# Fitting an antibody to a TonB family protein

An arginine on a helix, beside a run of largely nonpolar strand residues, is the landmark of this site. The target is an energy transducer TonB family protein from Steroidobacter, and the binder is an antibody Fv.

Target sequence: MLHEVTPDVPEKISQKIQGHVHVTVRVLVDPTGDVTGVLMENPGPSKYFARLADNAAREWQFIPEDSERARVWLVTFVFTRDGVSTRAIEQ

Starting design: VH: QVQLQQSGPGLVKPSQTLSLTCAISGDSITSNNVTWNWIRQSPSRGLEWLGRIYYSNKWFNDYALSVKSRITINPDTSKNQFSLQLNSVTPEDTAVYYCARGVFLFANGFDIWGQGTLVTVSS VL: DIQMTQSPSSLSASVGDRVTITCRASQTRKKGLAWYQQKPGKAPKLLIYAASKLQSGVPSRFSGSGSGTDFTLTISSLQPEDFATYYCQQVYNFYTFGQGTKVEIK

Every structure and outcome here is computed rather than measured, so treat each as plausible but untested. Binder residues carry HC (heavy chain) or LC (light chain), numbered sequentially along each chain; unprefixed residues are the target's.

At the start, HC Phe104 lies across the strands, HC Tyr54 meets Leu39 and Met40, and the light chain reaches the helix at Arg58. Each mutant is compared with the baseline, the best design so far.

## LC L33F/V91D

What does LC L33F/V91D do to the interaction with the target?

Prediction: It tightens the interaction, and this mutant becomes the baseline.

LC Val91 in CDR-L3 has no lasting contact, whereas aspartate forms a salt bridge with Arg58. LC position 33 in CDR-L1 has no steady partner before or after. Elsewhere, HC Asn108 gains a hydrogen bond to the Val38 backbone and HC Thr35 meets Leu39, while LC Lys30 loses its bond to the Arg58 backbone. Charge pairing may help, but neither replacement is tested alone.

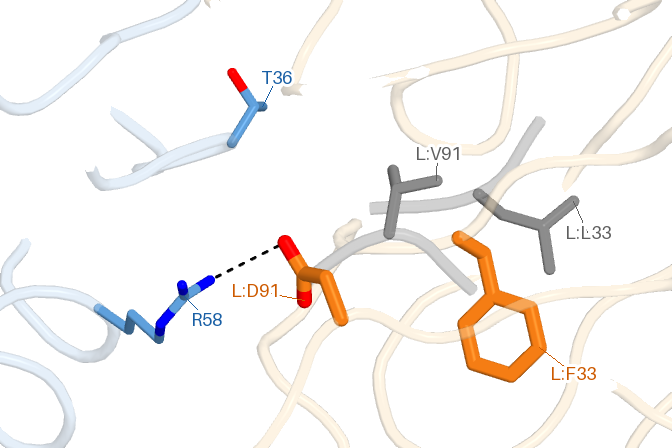
LC V91D/L33F with target Thr36 and Arg58, showing old side chains in gray, new ones in orange and target residues in blue. Each close-up shows one of several predicted models, with close polar atoms joined by dashes; some don't hold up in repeat predictions, and the text doesn't count them.

## HC Y54L

How does HC Y54L affect recognition of the target?

Prediction: Recognition suffers greatly, and the baseline stays.

HC Tyr54 in CDR-H2 rests against Leu39 and hydrogen-bonds to the Met40 backbone. With leucine, the binder cannot be placed reliably. The likely cause is that leucine has neither the broad ring nor the hydroxyl.

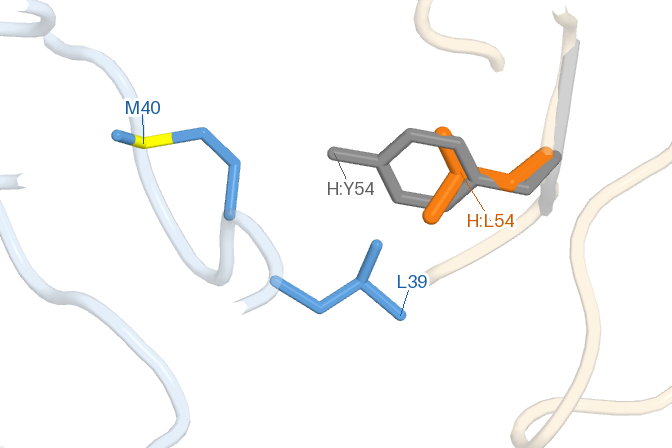
HC Y54L laid onto the baseline pose, beside target Leu39 and Met40.

## HC F104W

How would HC F104W change engagement with the target?

Prediction: It weakens engagement sharply and is dropped.

HC Phe104 in CDR-H3 nestles among Arg26, Val27, Leu28, Val38, Leu39 and Val72. Tryptophan yields no dependable arrangement of the complex, suggesting that this mostly hydrophobic patch cannot accommodate the larger ring.

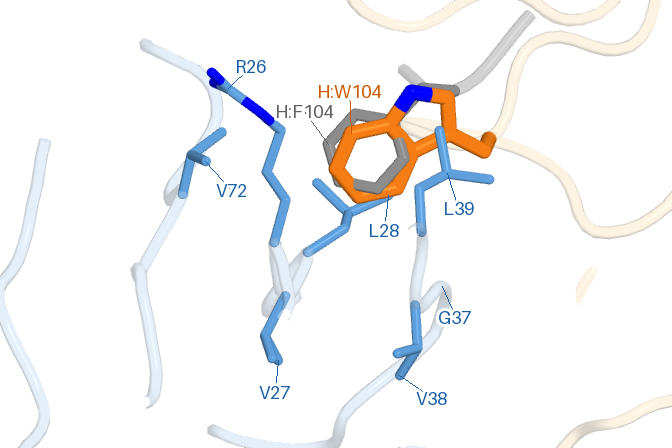
HC F104W with target Arg26, Val27, Leu28, Gly37, Val38, Leu39 and Val72.

## HC L105I and LC Y92F

Is there any binding penalty from HC L105I with LC Y92F?

Prediction: None to speak of, and no bonus either, so the baseline stands.

HC position 105 in CDR-H3 only grazes Leu28 and Ala70 with either side chain. In CDR-L3, LC Tyr92 now leans on Asn55, as does phenylalanine. Both conservative replacements appear to preserve the fit.

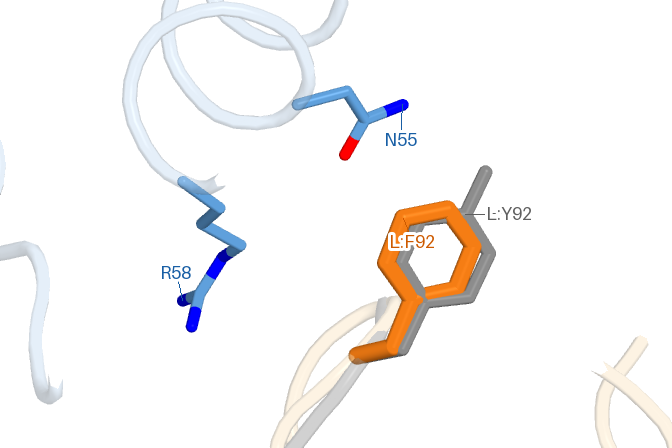
LC Y92F with target Asn55 and Arg58.

## HC T35D/Y54F and LC D91Q

What do HC T35D/Y54F and LC D91Q do to the interaction?

Prediction: They loosen it severely, and none is kept.

The mutant has no trustworthy placement, so we must reason from the old contacts. HC T35D in CDR-H1 puts a charge beside nonpolar Leu39, HC Y54F removes the hydroxyl near the Met40 backbone, and LC D91Q neutralises the partner of Arg58. Any of these could contribute.

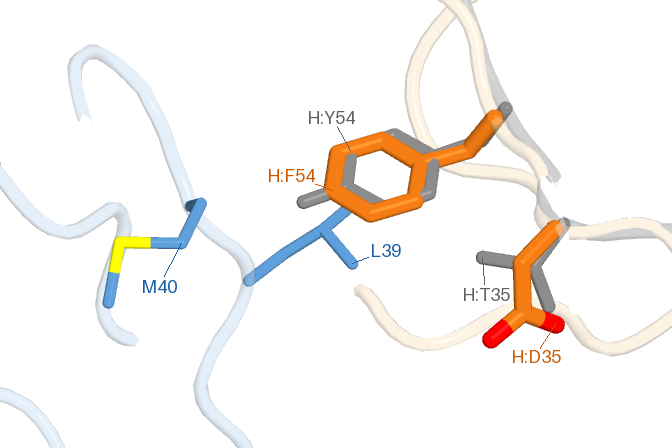
HC T35D/Y54F laid onto the baseline pose, with target Leu39 and Met40.

## HC Y54F and LC T28V/D91E

What happens to recognition with HC Y54F and LC T28V/D91E?

Prediction: Recognition suffers badly, leaving the baseline in place.

The binder's position is again uncertain. LC Thr28 in CDR-L1 has no stable contact to lose, and LC Glu91 keeps the charge on a longer arm. Every mutant lacking HC Tyr54 has fared poorly, which implicates its hydroxyl, although HC Y54F is not isolated.

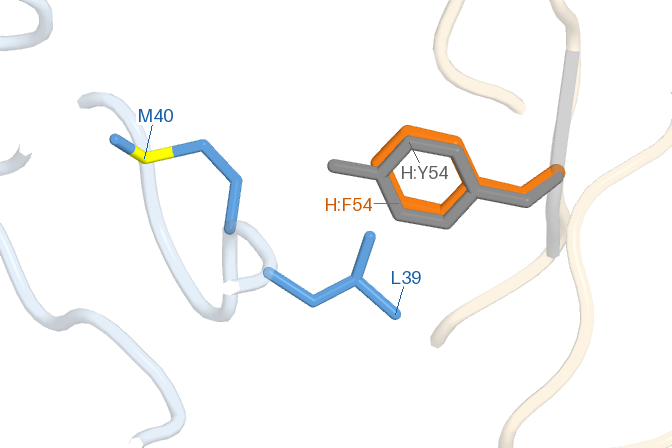
HC Y54F laid onto the baseline pose, with target Leu39 and Met40.

## LC A50P

How would LC A50P change engagement?

Prediction: It weakens engagement greatly, so alanine stays.

LC Ala50 in CDR-L2 sits against Thr36. Proline loses that contact, while HC Thr35 leaves Leu39 and HC Phe104 leaves Val72. The rigid proline may distort the loop and shift the whole binder.

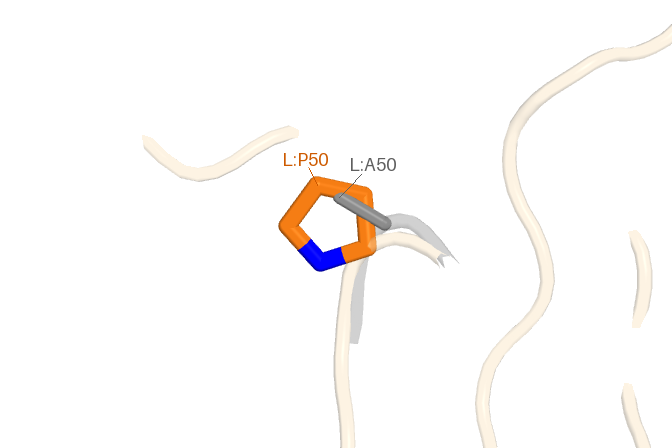
LC A50P, with the old binder laid onto the new pose and no target residue near enough to draw.

## LC G32F

Does LC G32F carry a binding penalty?

Prediction: No, it brings a bonus, and the mutant becomes the baseline.

LC Gly32 in CDR-L1 has no persistent contact. Phenylalanine reaches Val35, Thr36, Gly37, Val38 and Arg58, probably filling open space between strand and helix. LC Lys30 loses a salt bridge with Asp34, but both it and LC Tyr92 regain hydrogen bonds with Arg58.

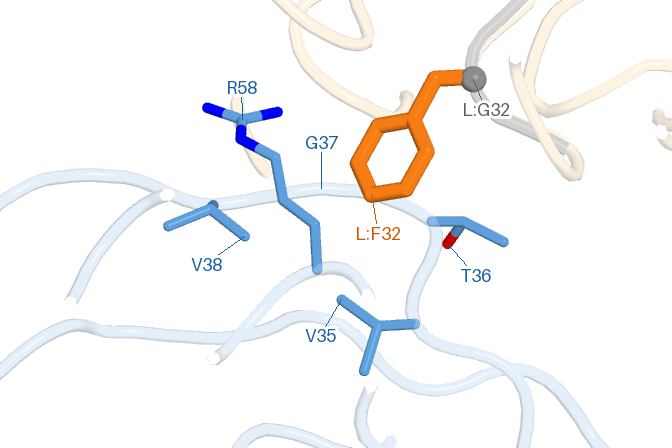
LC G32F with target Val35, Thr36, Gly37, Val38 and Arg58.

## HC S56T/F60L and LC F94G

What do HC S56T/F60L and LC F94G do to the interaction?

Prediction: They tighten it, and all three enter the baseline.

In CDR-H2, HC Ser56 hydrogen-bonds to Arg26 and Glu41. Threonine, with its extra methyl group, instead rests against Glu41 and bonds to its backbone. HC Leu60 covers Met40 and Pro43 as phenylalanine does, and LC F94G in CDR-L3 removes a glancing contact with Arg51. The credit cannot be divided among them.

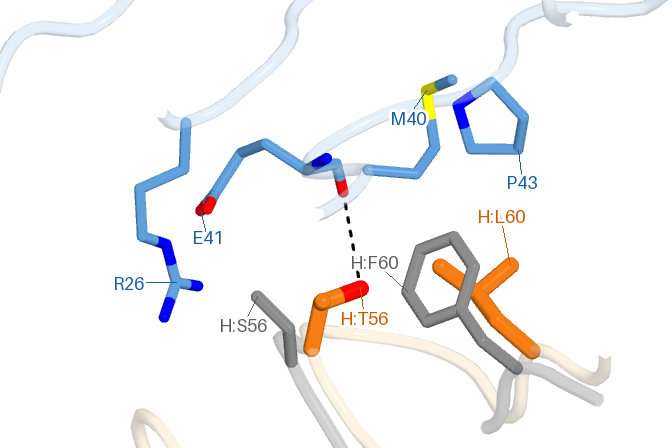
HC S56T/F60L with target Arg26, Met40, Glu41 and Pro43.

## LC Y92F

How does LC Y92F alone affect recognition?

Prediction: Recognition looks essentially the same, and tyrosine stays.

Phenylalanine gives up the packing and hydrogen bond that LC Tyr92 now has with Glu59. It still lies against Arg58 and bonds to it through its own backbone, so this hydroxyl seems dispensable.

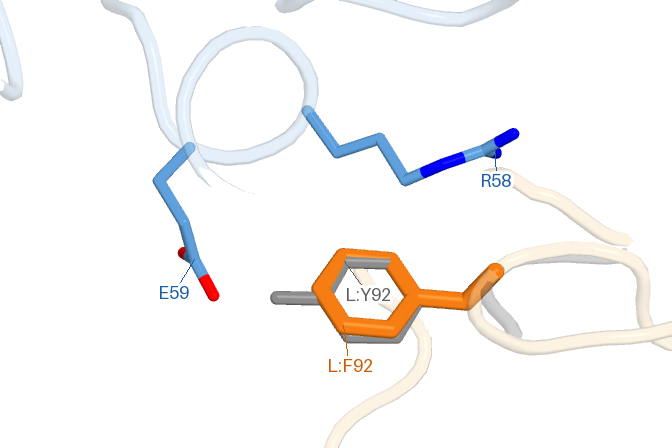
LC Y92F with target Arg58 and Glu59.

## HC N33Y/A107V and LC Y92D

How would HC N33Y/A107V with LC Y92D change engagement?

Prediction: Engagement weakens, and the mutant is set aside.

LC Asp92 trades the contacts with Arg58 and Glu59 for a salt bridge with Arg51. HC Tyr33 in CDR-H1 presses against Arg26 in place of hydrogen-bonding to it, and HC Val107 in CDR-H3 loses alanine's faint contacts with Leu28 and Thr36. Bonds to the Val38 and Glu41 backbones also vanish. The new charge pairing apparently cannot repay these losses.

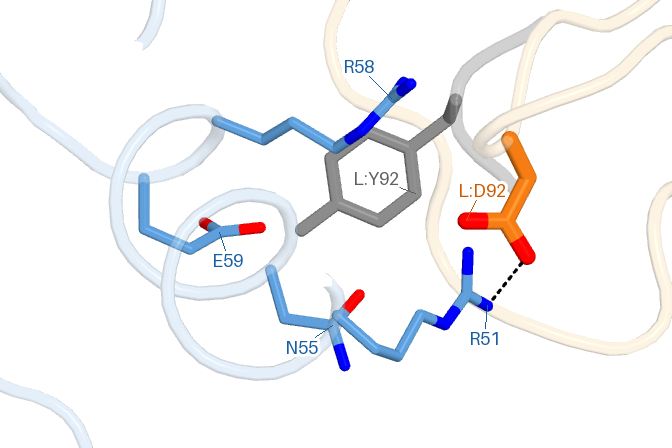
LC Y92D with target Arg51, Asn55, Arg58 and Glu59.

## HC L60D/F104L/N108P

Is there a binding penalty from HC L60D/F104L/N108P?

Prediction: Yes, a large one, so the baseline holds.

HC Asp60 only skims Met40 and Pro43, poor partners for a charge. HC Leu104 gains a bond from its backbone to Thr36 but retains only Leu39 from the ring's broad footprint. HC Pro108 in CDR-H3 loses the bond to the Val38 backbone. Each replacement could be costly.

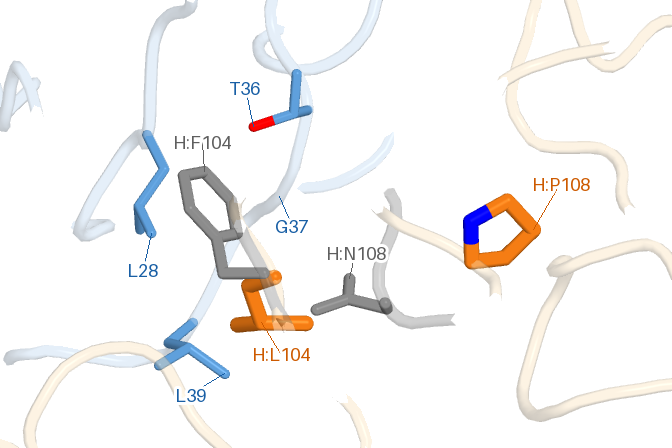
HC F104L/N108P with target Leu28, Thr36, Gly37 and Leu39, the old binder laid onto the new pose.

## HC N32L

What does HC N32L do to the interaction?

Prediction: Nothing notable; the interaction holds, and the baseline is unchanged.

HC Asn32 in CDR-H1 hydrogen-bonds to Arg26, while leucine finds no regular partner. The bond may matter little because HC Asn33 also engages Arg26.

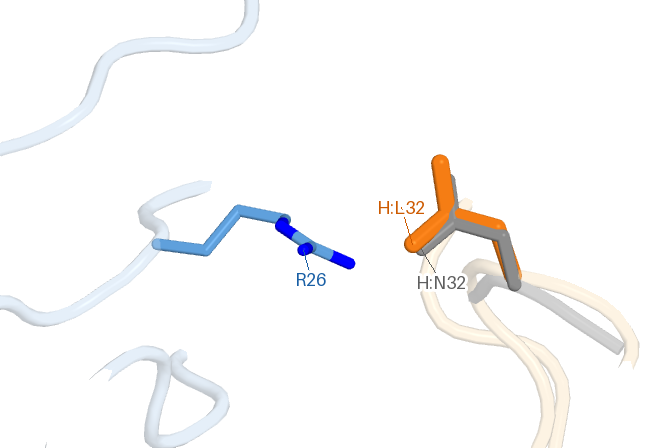
HC N32L with target Arg26.

## HC K58G and LC D91S

How do HC K58G and LC D91S affect recognition?

Prediction: Recognition looks much the same, and neither is adopted.

HC Lys58 in CDR-H2 merely brushes Asn42, so glycine has little to lose. In this baseline, LC Asp91 bonds to Arg58 through its own backbone, without the earlier salt bridge. Serine does likewise, which may explain why the charge can go.

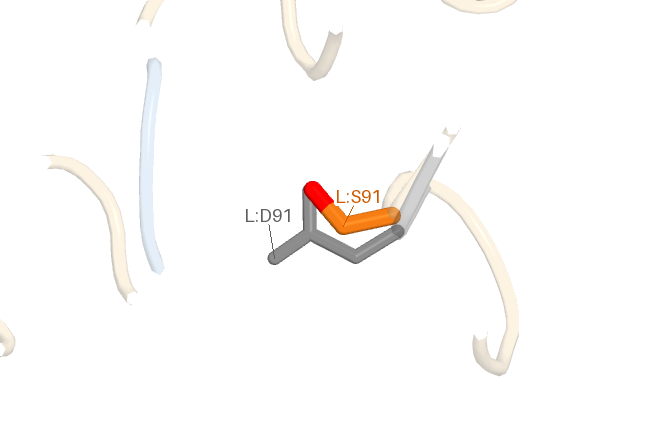
LC D91S, with no target residue near enough to draw.

## HC N108Q and LC D91F

How would HC N108Q with LC D91F change engagement?

Prediction: The pair weakens engagement and is dropped.

HC Gln108 keeps the bond to the Val38 backbone, and the LC Phe91 backbone keeps its bond to Arg58. HC Thr35 leaves Leu39, but that also happens in the previous mutant without evident cost. The contacts do not explain this result.

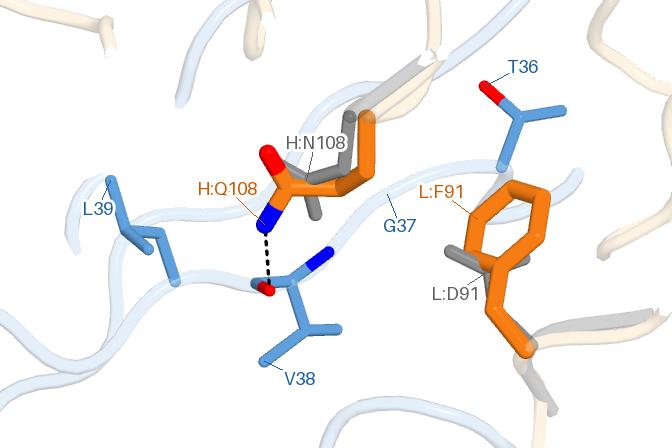
HC N108Q and LC D91F with target Thr36, Gly37, Val38 and Leu39.

## HC L60M and LC F32Y

Is there any binding penalty from HC L60M with LC F32Y?

Prediction: Essentially none, and no bonus either, so the baseline remains.

HC Met60, nonpolar like leucine, still covers Met40 and Pro43. LC Tyr32 gives up packing against Gly37 and Val38 but adds hydrogen bonds to the Val35 and Arg58 backbones, seemingly an even trade.

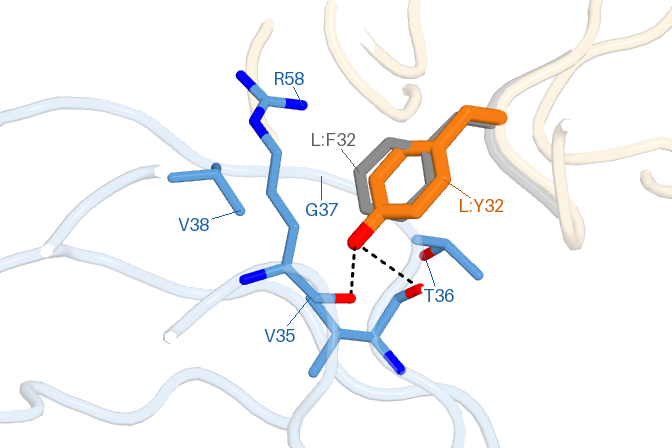
LC F32Y with target Val35, Thr36, Gly37, Val38 and Arg58.

## What this target wants

The best design carries HC S56T/F60L and LC G32F/L33F/V91D/F94G, and is predicted to bind far better than the start.

Final design: VH: QVQLQQSGPGLVKPSQTLSLTCAISGDSITSNNVTWNWIRQSPSRGLEWLGRIYYTNKWLNDYALSVKSRITINPDTSKNQFSLQLNSVTPEDTAVYYCARGVFLFANGFDIWGQGTLVTVSS VL: DIQMTQSPSSLSASVGDRVTITCRASQTRKKFFAWYQQKPGKAPKLLIYAASKLQSGVPSRFSGSGSGTDFTLTISSLQPEDFATYYCQQDYNGYTFGQGTKVEIK

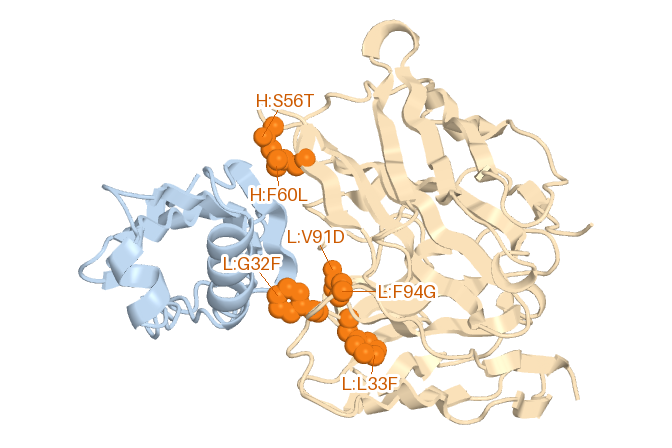
The final complex, with the target pale blue, the binder pale orange and side chains that differ from the start as orange spheres.

The predictions favor well-fitted aromatic rings along the target's strands: phenylalanine at HC 104, tyrosine at HC 54 to reach the Met40 backbone, and either one at LC 32 to span strand and helix. Around these, they favor alanine at LC 50 and a nonpolar side chain at HC 60. Less certainly, they favor asparagine at HC 108, threonine at HC 56 and a ring at LC 92 beside Arg58. HC 32 and HC 58 appear tolerant, and LC 91 accepts aspartate or serine.

The predictions argue against enlarging HC Phe104, replacing HC Tyr54 or putting proline at LC 50. Combined mutants also suggest avoiding a smaller side chain at HC 104 and acidic residues facing Leu39, Met40 or Pro43.